# Shaping a minibinder for a GntR-type helix-turn-helix protein

How can a small protein cover exposed hydrophobic side chains while satisfying the polar groups around them? That is the problem at this site on an HTH GntR-type domain-containing protein, where leucines, a valine and aromatic rings lie among glutamates and accessible loop backbone.

Target sequence: MLVSPVRHSPLGEQLLDQLRALIVRGELAAGTHLVEGWVAENFGVSRGPVRDALRQLELEGLVETRRRGVFVRGLTDTDLVELYSLRGALEGLAIRTVRANRSTVDWSVVDDVLARMREHAEQGDPARFAAADLDFHSAFFELAGNRRLAATWAMHRPIFAAMLDVTNTRDRDLRPIADDHAELAGTVKDGTERDALAQLTEHLDGSRDRMRASLAELAERPAS

Starting binder, 63 residues: MTKEELKKRVAELLKELKATGKPAAERLTPASYINLMSAAGGEEEQRKVAEHIIRELKEALAS

Modelled complex:
Amino acid sequence: MLVSPVRHSPLGEQLLDQLRALIVRGELAAGTHLVEGWVAENFGVSRGPVRDALRQLELEGLVETRRRGVFVRGLTDTDLVELYSLRGALEGLAIRTVRANRSTVDWSVVDDVLARMREHAEQGDPARFAAADLDFHSAFFELAGNRRLAATWAMHRPIFAAMLDVTNTRDRDLRPIADDHAELAGTVKDGTERDALAQLTEHLDGSRDRMRASLAELAERPAS
Amino acid sequence: MTKEELKKRVAELLKELKATGKPAAERLTPASYINLMSAAGGEEEQRKVAEHIIRELKEALAS
């Protein structure tokens, strides 16, 4: 998870995570004015952590500064297209890099995440499943060993986490999703580069479509 | 219903939600009040926001 100025305030990290989730879920509606004093009062924190959280949310594109202050922006369909296109490019490079060195890769990193995903799917725990889903994709960046690629992924990891939380909470059965991840990992390890990249594309297209459906349901509600 | 009546209803539903111990209470309580405070436009806008929040809270109580 990317935080700024880096993880030195557990309360500030908690506030940032809560605000991000509320915005991505649509529970803080687009156009909502995030007055520092109101946020501080209602979350029971001082204004410093609020200011820091709002700054980070702006960097992530979830809020925007206008003349009268900070307002919720939320996620649009354009944002989804851009974010998933970016995921495809970054994850594709990570996968190609891992495959080029696959004989020396510590595959237990991936296997351990898959085991956790399966466990959480069986337990019906969508929050833990979403975290493991993100860990699965992140594992390829860890294994690729490209520091700049990993840093770029890290900048966007928190918004991807919030998005996955939305889609996985709405899924009725997580087990097919866990199976899809295991299949992709197998192809990355033992298949061809072409097949691995094609399967990644299908995987991400599916995730995007589920998120798009979730946002469409939120848009059917009255604006606040 | 008047704006004040709707805001009172929101507060009642939030109190009910908190009493359930559901995780949604921690999330929706600050969100509901911030949304209401942000709806500083005319009475019609405030009424629509409050009605939306009421529906959301009722759904959370029922789930």
């Amino acid at each position: 998870m990317l935080v700024s100025p880096v993880r030195h305030s557990p309360l500030g990290e908690q506030l940032l995570d809560q605000l991000r989730a509320l915005i991505v879920r649509g529970e803080l509606a687009a156009g909502t004015h995030l007055v520092e004093g109101w946020v501080a009062e209602n979350f029971g924190v001082s204004r410093g952590p609020v200011r820091d959280a709002l700054r980070q949310l702006e960097l992530e594109g979830l809020v925007e500064t206008r003349r009268r202050g900070v307002f919720v922006r939320g996620l649009t369909d354009t944002d989804l297209v851009e974010l998933y296109s970016l995921r495809g490019a970054l994850e594709g490079l990570a996968i190609r890099t891992v495959r080029a060195n696959r004989s020396t890769v510590d595959w237990s990193v991936v296997d351990d995440v898959l085991a956790r995903m399966r466990e959480h799917a069986e337990q019906g725990d969508p929050a833990r499943f979403a975290a493991a889903d993100l860990d699965f994709h992140s594992a390829f960046f860890e294994l690729a060993g490209n520091r700049r690629l990993a840093a770029t992924w890290a900048m966007h990891r928190p918004i991807f986490a919030a998005m996955l939380d939305v889609t996985n909470t709405r899924d009725r059965d997580l087990r097919p999703i866990a199976d899809d991840h295991a299949e992709l990992a197998g192809t990355v390890k033992d298949g061809t580069e072409r097949d691995a990249l094609a399967q990644l594309t299908e995987h991400l297209d599916g995730s995007r479509d589920r998120m798009r459906a979730s946002l469409a349901e939120l848009a059917e509600r009255p604006a606040s | 219903m008047t704006k004040e009546e709707l805001k009172k209803r929101v507060a009642e539903l939030l109190k009910e939600l908190k009493a359930t111990g559901k995780p949604a209470a921690e999330r929706l309580t600050p969100a509901s009040y911030i949304n209401l405070m942000s709806a500083a436009g005319g009475e019609e806008e405030q009424r629509k926001v409050a009605e939306h929040i009421i529906r959301e809270l009722k759904e959370a109580l029922a789930s």

All structures and effects described here are a model's predictions, plausible but untested by experiment. Each step edits the best design so far, called the template, and is compared with it. Edits always refer to binder residues.

## Step 1

Q: What does P30V do in helix 3?

A: It is predicted to weaken binding greatly. Binder P30 rests against target N42 and F43, whereas the valine variant cannot be placed reliably. Proline's compact ring may fit where a branched side chain does not.

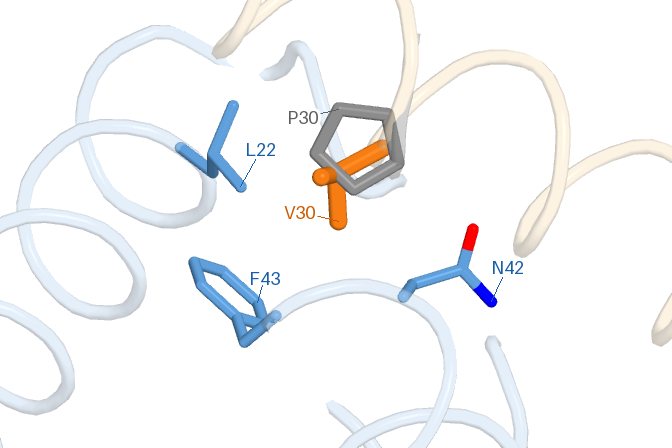
P30V near target L22, N42 and F43, with the old side chain gray, the new one orange and target residues blue. Here and below, any dashes link polar atoms that lie close in one sampled model; the description keeps to bonds found in a majority of the models.

## Step 2

Q: How does I34V+E59R fare?

A: Predicted binding weakens sharply. Binder I34, in helix 3, meets target L28, V39, N42 and F43, while E59, in helix 4, forms a salt bridge with target R221. No dependable complex emerges, and either reduced hydrophobic bulk or charge reversal could be responsible.

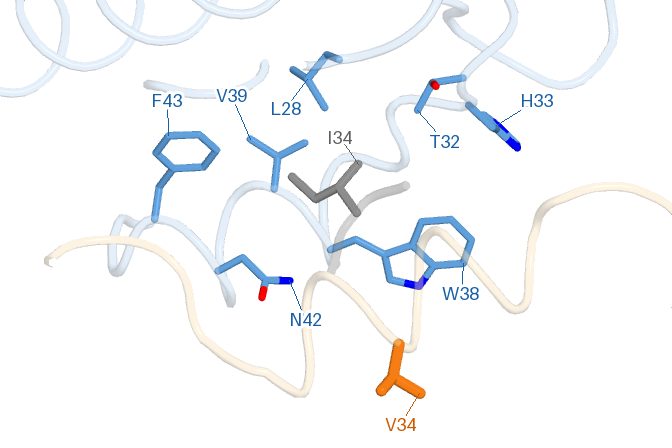
I34V laid onto the template's pose, with target L28, W38, V39, N42 and F43.

## Step 3

Q: What follows from the loop edit L28Q?

A: Much weaker binding is predicted. Binder L28 leans on target E27, but with glutamine the binding mode is uncertain. A polar amide may replace leucine's nonpolar packing poorly.

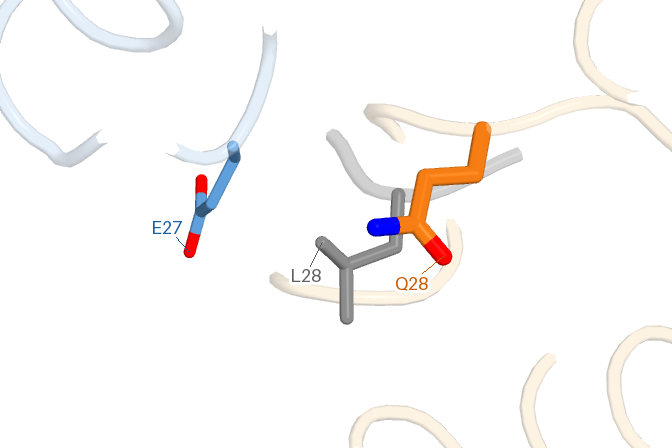
L28Q laid onto the template's pose, beside target E27.

## Step 4

Q: What happens with K7R+L36A?

A: The pair is predicted to strengthen binding and enters the template. In helix 1, R7 reaches target E41, where lysine has no lasting contact. Position 36, in helix 3, has no steady target partner either way. The binder also shifts: its Y33 meets target N42, its I34 and Q46 meet target W38, and its R27 leaves target L22 and the similarly charged R25. This seating may explain the gain, though neither edit is isolated.

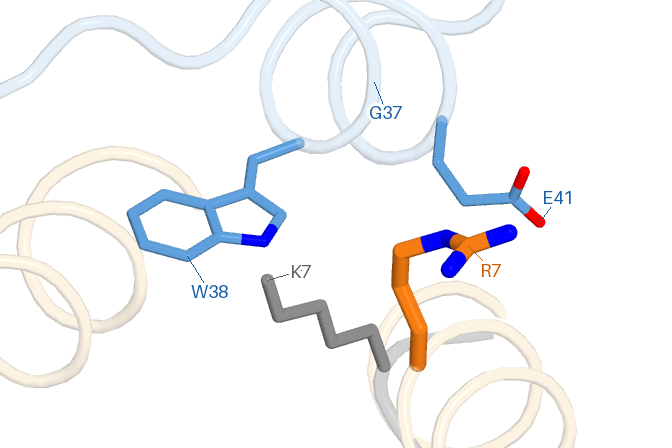
K7R near target G37, W38 and E41, with the old binder laid onto the new pose.

## Step 5

Q: What is the effect of R7G+I34L?

A: Together they are predicted to weaken binding. Glycine gives up most of arginine's contact with target E41. Leucine keeps target L28 and W38 but loses V39, suggesting that branching matters even at equal size.

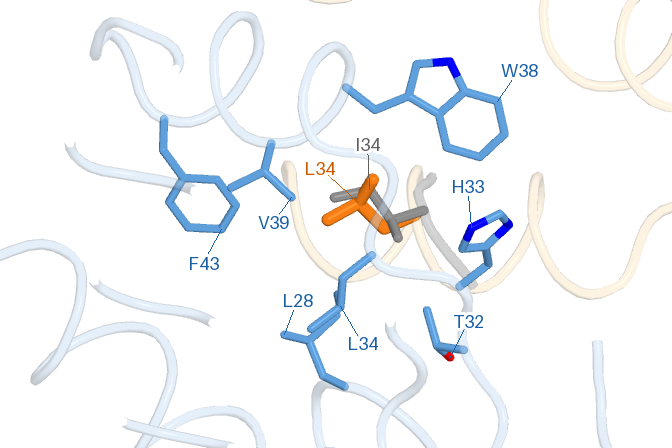
I34L among target L28, W38, V39 and F43.

## Step 6

Q: How does helix 3 respond to N35Q+M37I?

A: Binding is predicted to weaken greatly. Binder N35 hydrogen-bonds to target T32 and the backbone of E27 and A29, while binder M37 lies against target W38. The variant has no trustworthy placement. Glutamine may overshoot those partners, or the stiffer isoleucine may fit the ring poorly.

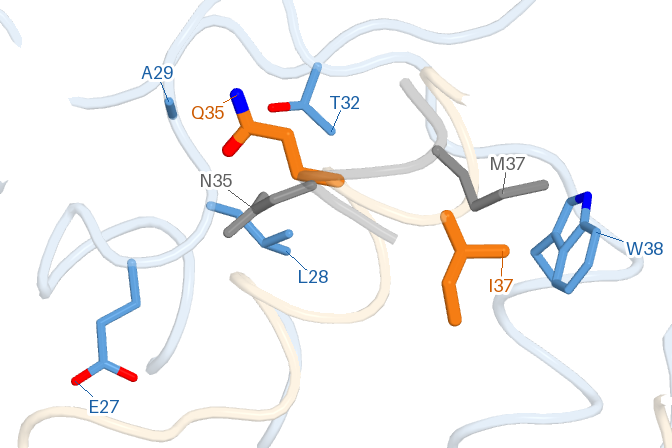
N35Q+M37I with target E27, A29, T32 and W38.

## Step 7

Q: Where does K8N+M37V lead?

A: It leads to far weaker predicted binding. Binder K8, in helix 1, only grazes target E41, whereas M37 sits on target W38. Losing methionine's reach is a plausible cause, but the edits come together and the resulting pose is unresolved.

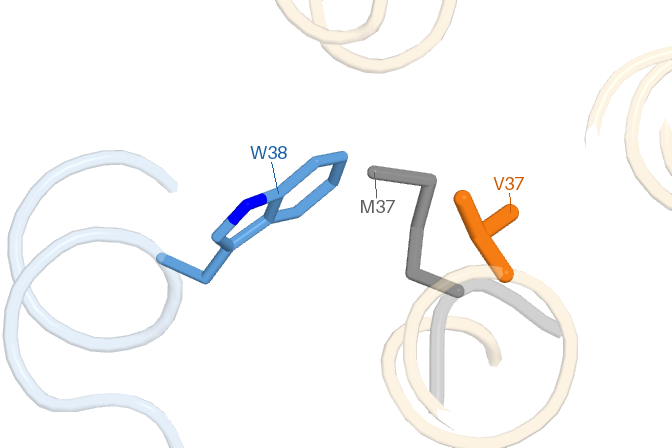
M37V beside target W38.

## Step 8

Q: What does P30A+I34L change?

A: This combination is predicted to weaken binding severely. Alanine retains proline's contacts with target N42 and F43, and leucine again loses target V39. The drop exceeds that in step 5, hinting that proline's shape or rigidity also matters.

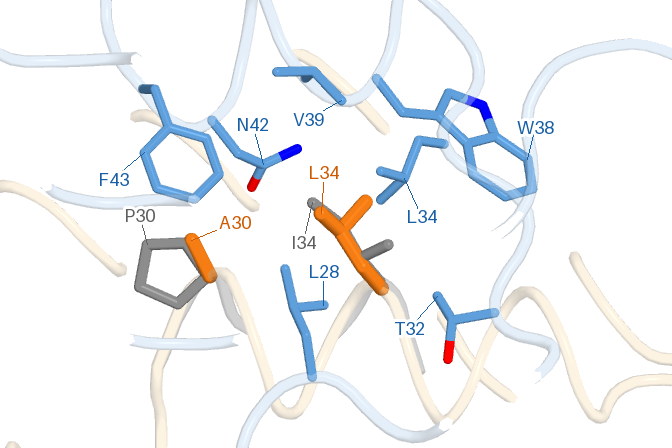
P30A+I34L with target L28, W38, V39, N42 and F43.

## Step 9

Q: How does R7K+A11H fare in helix 1?

A: Predicted binding becomes much weaker. Arginine rests on target E41, while lysine only brushes it and target W38. Histidine keeps alanine's contacts with target E41 and N42 and adds a hydrogen bond to the E41 backbone. That bond may not repay the added bulk or the looser contact at binder position 7.

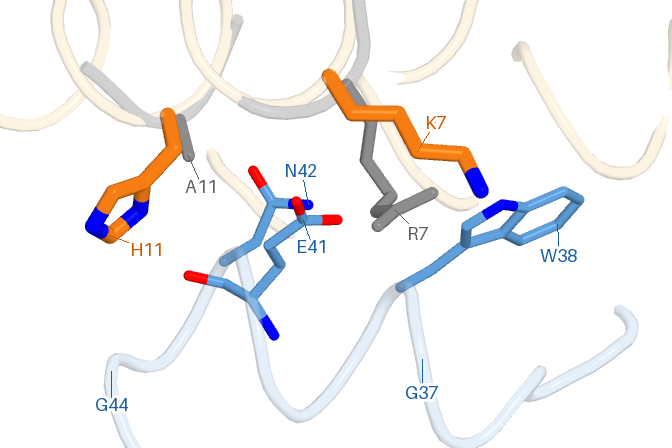
R7K+A11H near target W38, E41 and N42.

## Step 10

Q: What does L14F do in helix 1?

A: It is predicted to strengthen binding and is carried forward. Both leucine and phenylalanine merely graze target N42, so the contacts do not explain the gain.

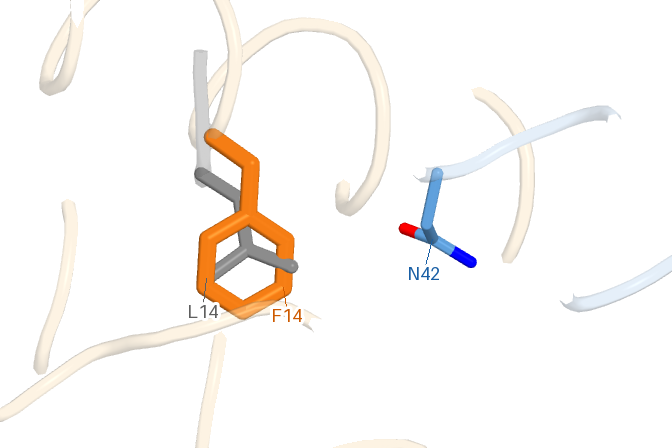
L14F beside target N42.

## Step 11

Q: What follows from R7E+I53W?

A: Predicted binding strengthens, and both edits join the template. Binder position 7 trades a salt bridge with target E41 for a hydrogen bond to target W38, whose indole NH suits a carboxylate, although E7 now lies near E41's negative charge. Binder F14 also settles against target N42. Position 53, in helix 4, has no steady target contact before or after, but could contribute through the binder's fold.

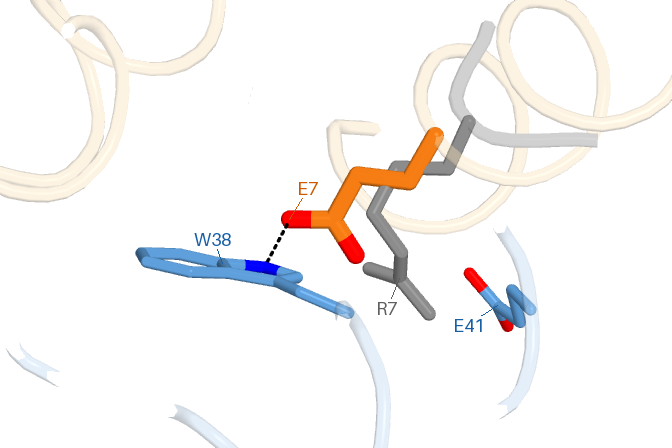
R7E with target W38 and E41.

## Step 12

Q: What is the effect of K8I+I34F?

A: The edits are predicted to weaken binding greatly. Binder position 8 still just skims target E41. Phenylalanine keeps target L28, W38 and V39 and adds N42 and F43, but binder F14 and Y33 lose their hold on target N42. The larger ring may gain its contacts by displacing others.

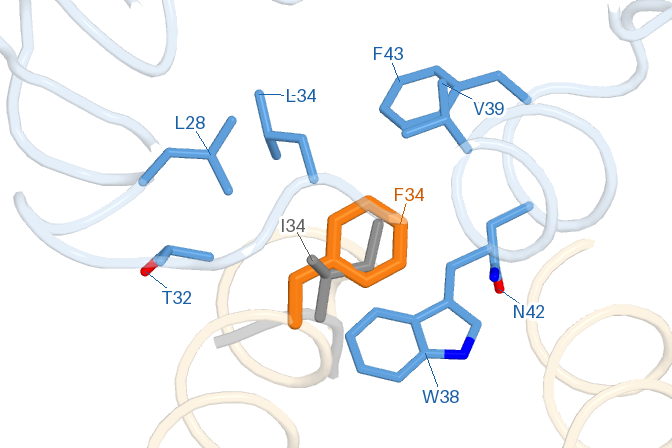
I34F among target L28, W38, V39, N42 and F43.

## Step 13

Q: What happens with A11E+N35A?

A: Far weaker binding is predicted, with no reliable pose. Binder A11 sits against target E41 and N42, so glutamate there risks repulsion. Alanine, meanwhile, lacks the amide that lets binder N35 bond to target E27, A29 and T32. Either edit could be costly.

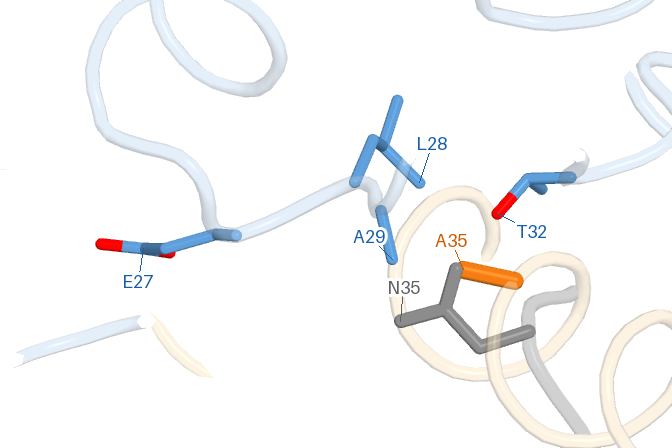
N35A near target E27, L28, A29 and T32.

## Step 14

Q: How does Y33K+S38T fare in helix 3?

A: It is predicted to weaken binding sharply. Binder Y33 lies on target N42, and binder S38 nestles against target T32 and H33, bonding to the H33 backbone. The variant's placement is uncertain. Losing the aromatic ring, or crowding the loop with threonine's methyl group, may be the cause.

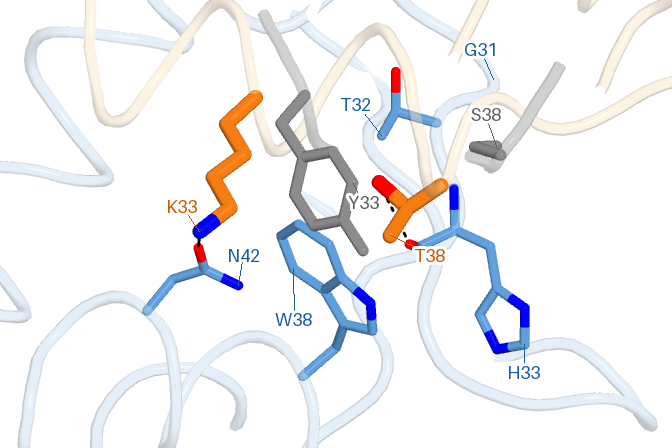
Y33K+S38T with target T32, H33, W38 and N42.

## Step 15

Q: What does E7R+S38H change?

A: Binding is predicted to weaken greatly. Arginine forms a salt bridge with target E41 and touches target W38, but loses glutamate's hydrogen bond to that ring. Histidine keeps serine's bond to the target H33 backbone and adds one to G31, yet no longer packs against H33. These contacts do not readily explain so large a loss.

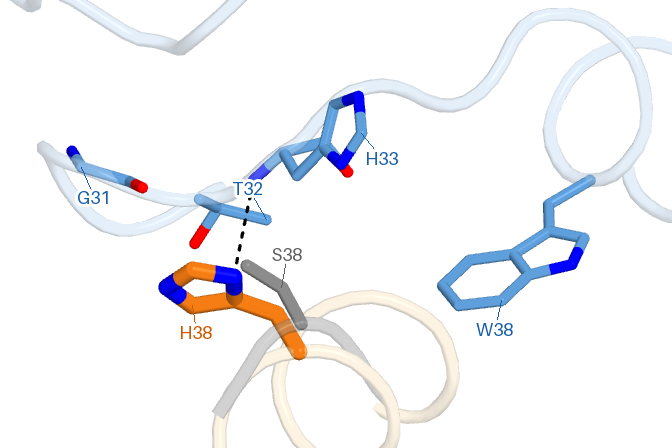
S38H near target G31, T32, H33 and W38.

## What this target wants

The best design is the template from step 11. It carries K7E+L14F+L36A+I53W relative to the start and is predicted to bind far more strongly, with a confidently modelled interface.

Final binder: MTKEELEKRVAELFKELKATGKPAAERLTPASYINAMSAAGGEEEQRKVAEHWIRELKEALAS

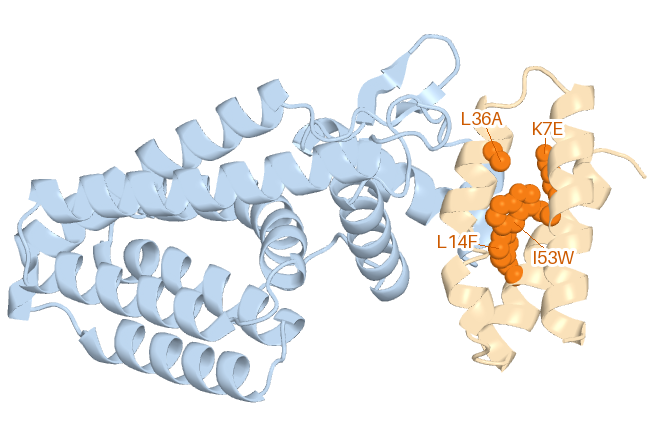
The final complex, with the target pale blue, the binder pale orange and side chains that differ from the start as orange spheres.

The predictions favor an interface carried by binder helix 3. Its nonpolar residues cover the hydrophobic patch and its rim: P30 on target N42 and F43, A31 on target L22 and L28, I34 on target L28, W38 and V39, and flexible M37 on target W38. Its short polar residues, N35 and S38, hydrogen-bond to the target's loop backbone.

Around this core, the favored binder has a small A11, aromatic F14 and Y33 against target N42, and E7 and Q46 engaging target W38. Binder A36 and W53 accompany gains without steady target contacts.

The predictions disfavor replacing binder P30, making binder L28 polar, reshaping I34, shortening M37, resizing N35, or enlarging A11 or S38, although all but the first two lessons rest on paired edits. Overall, they favor side chains that fit closely over larger ones that simply add contacts.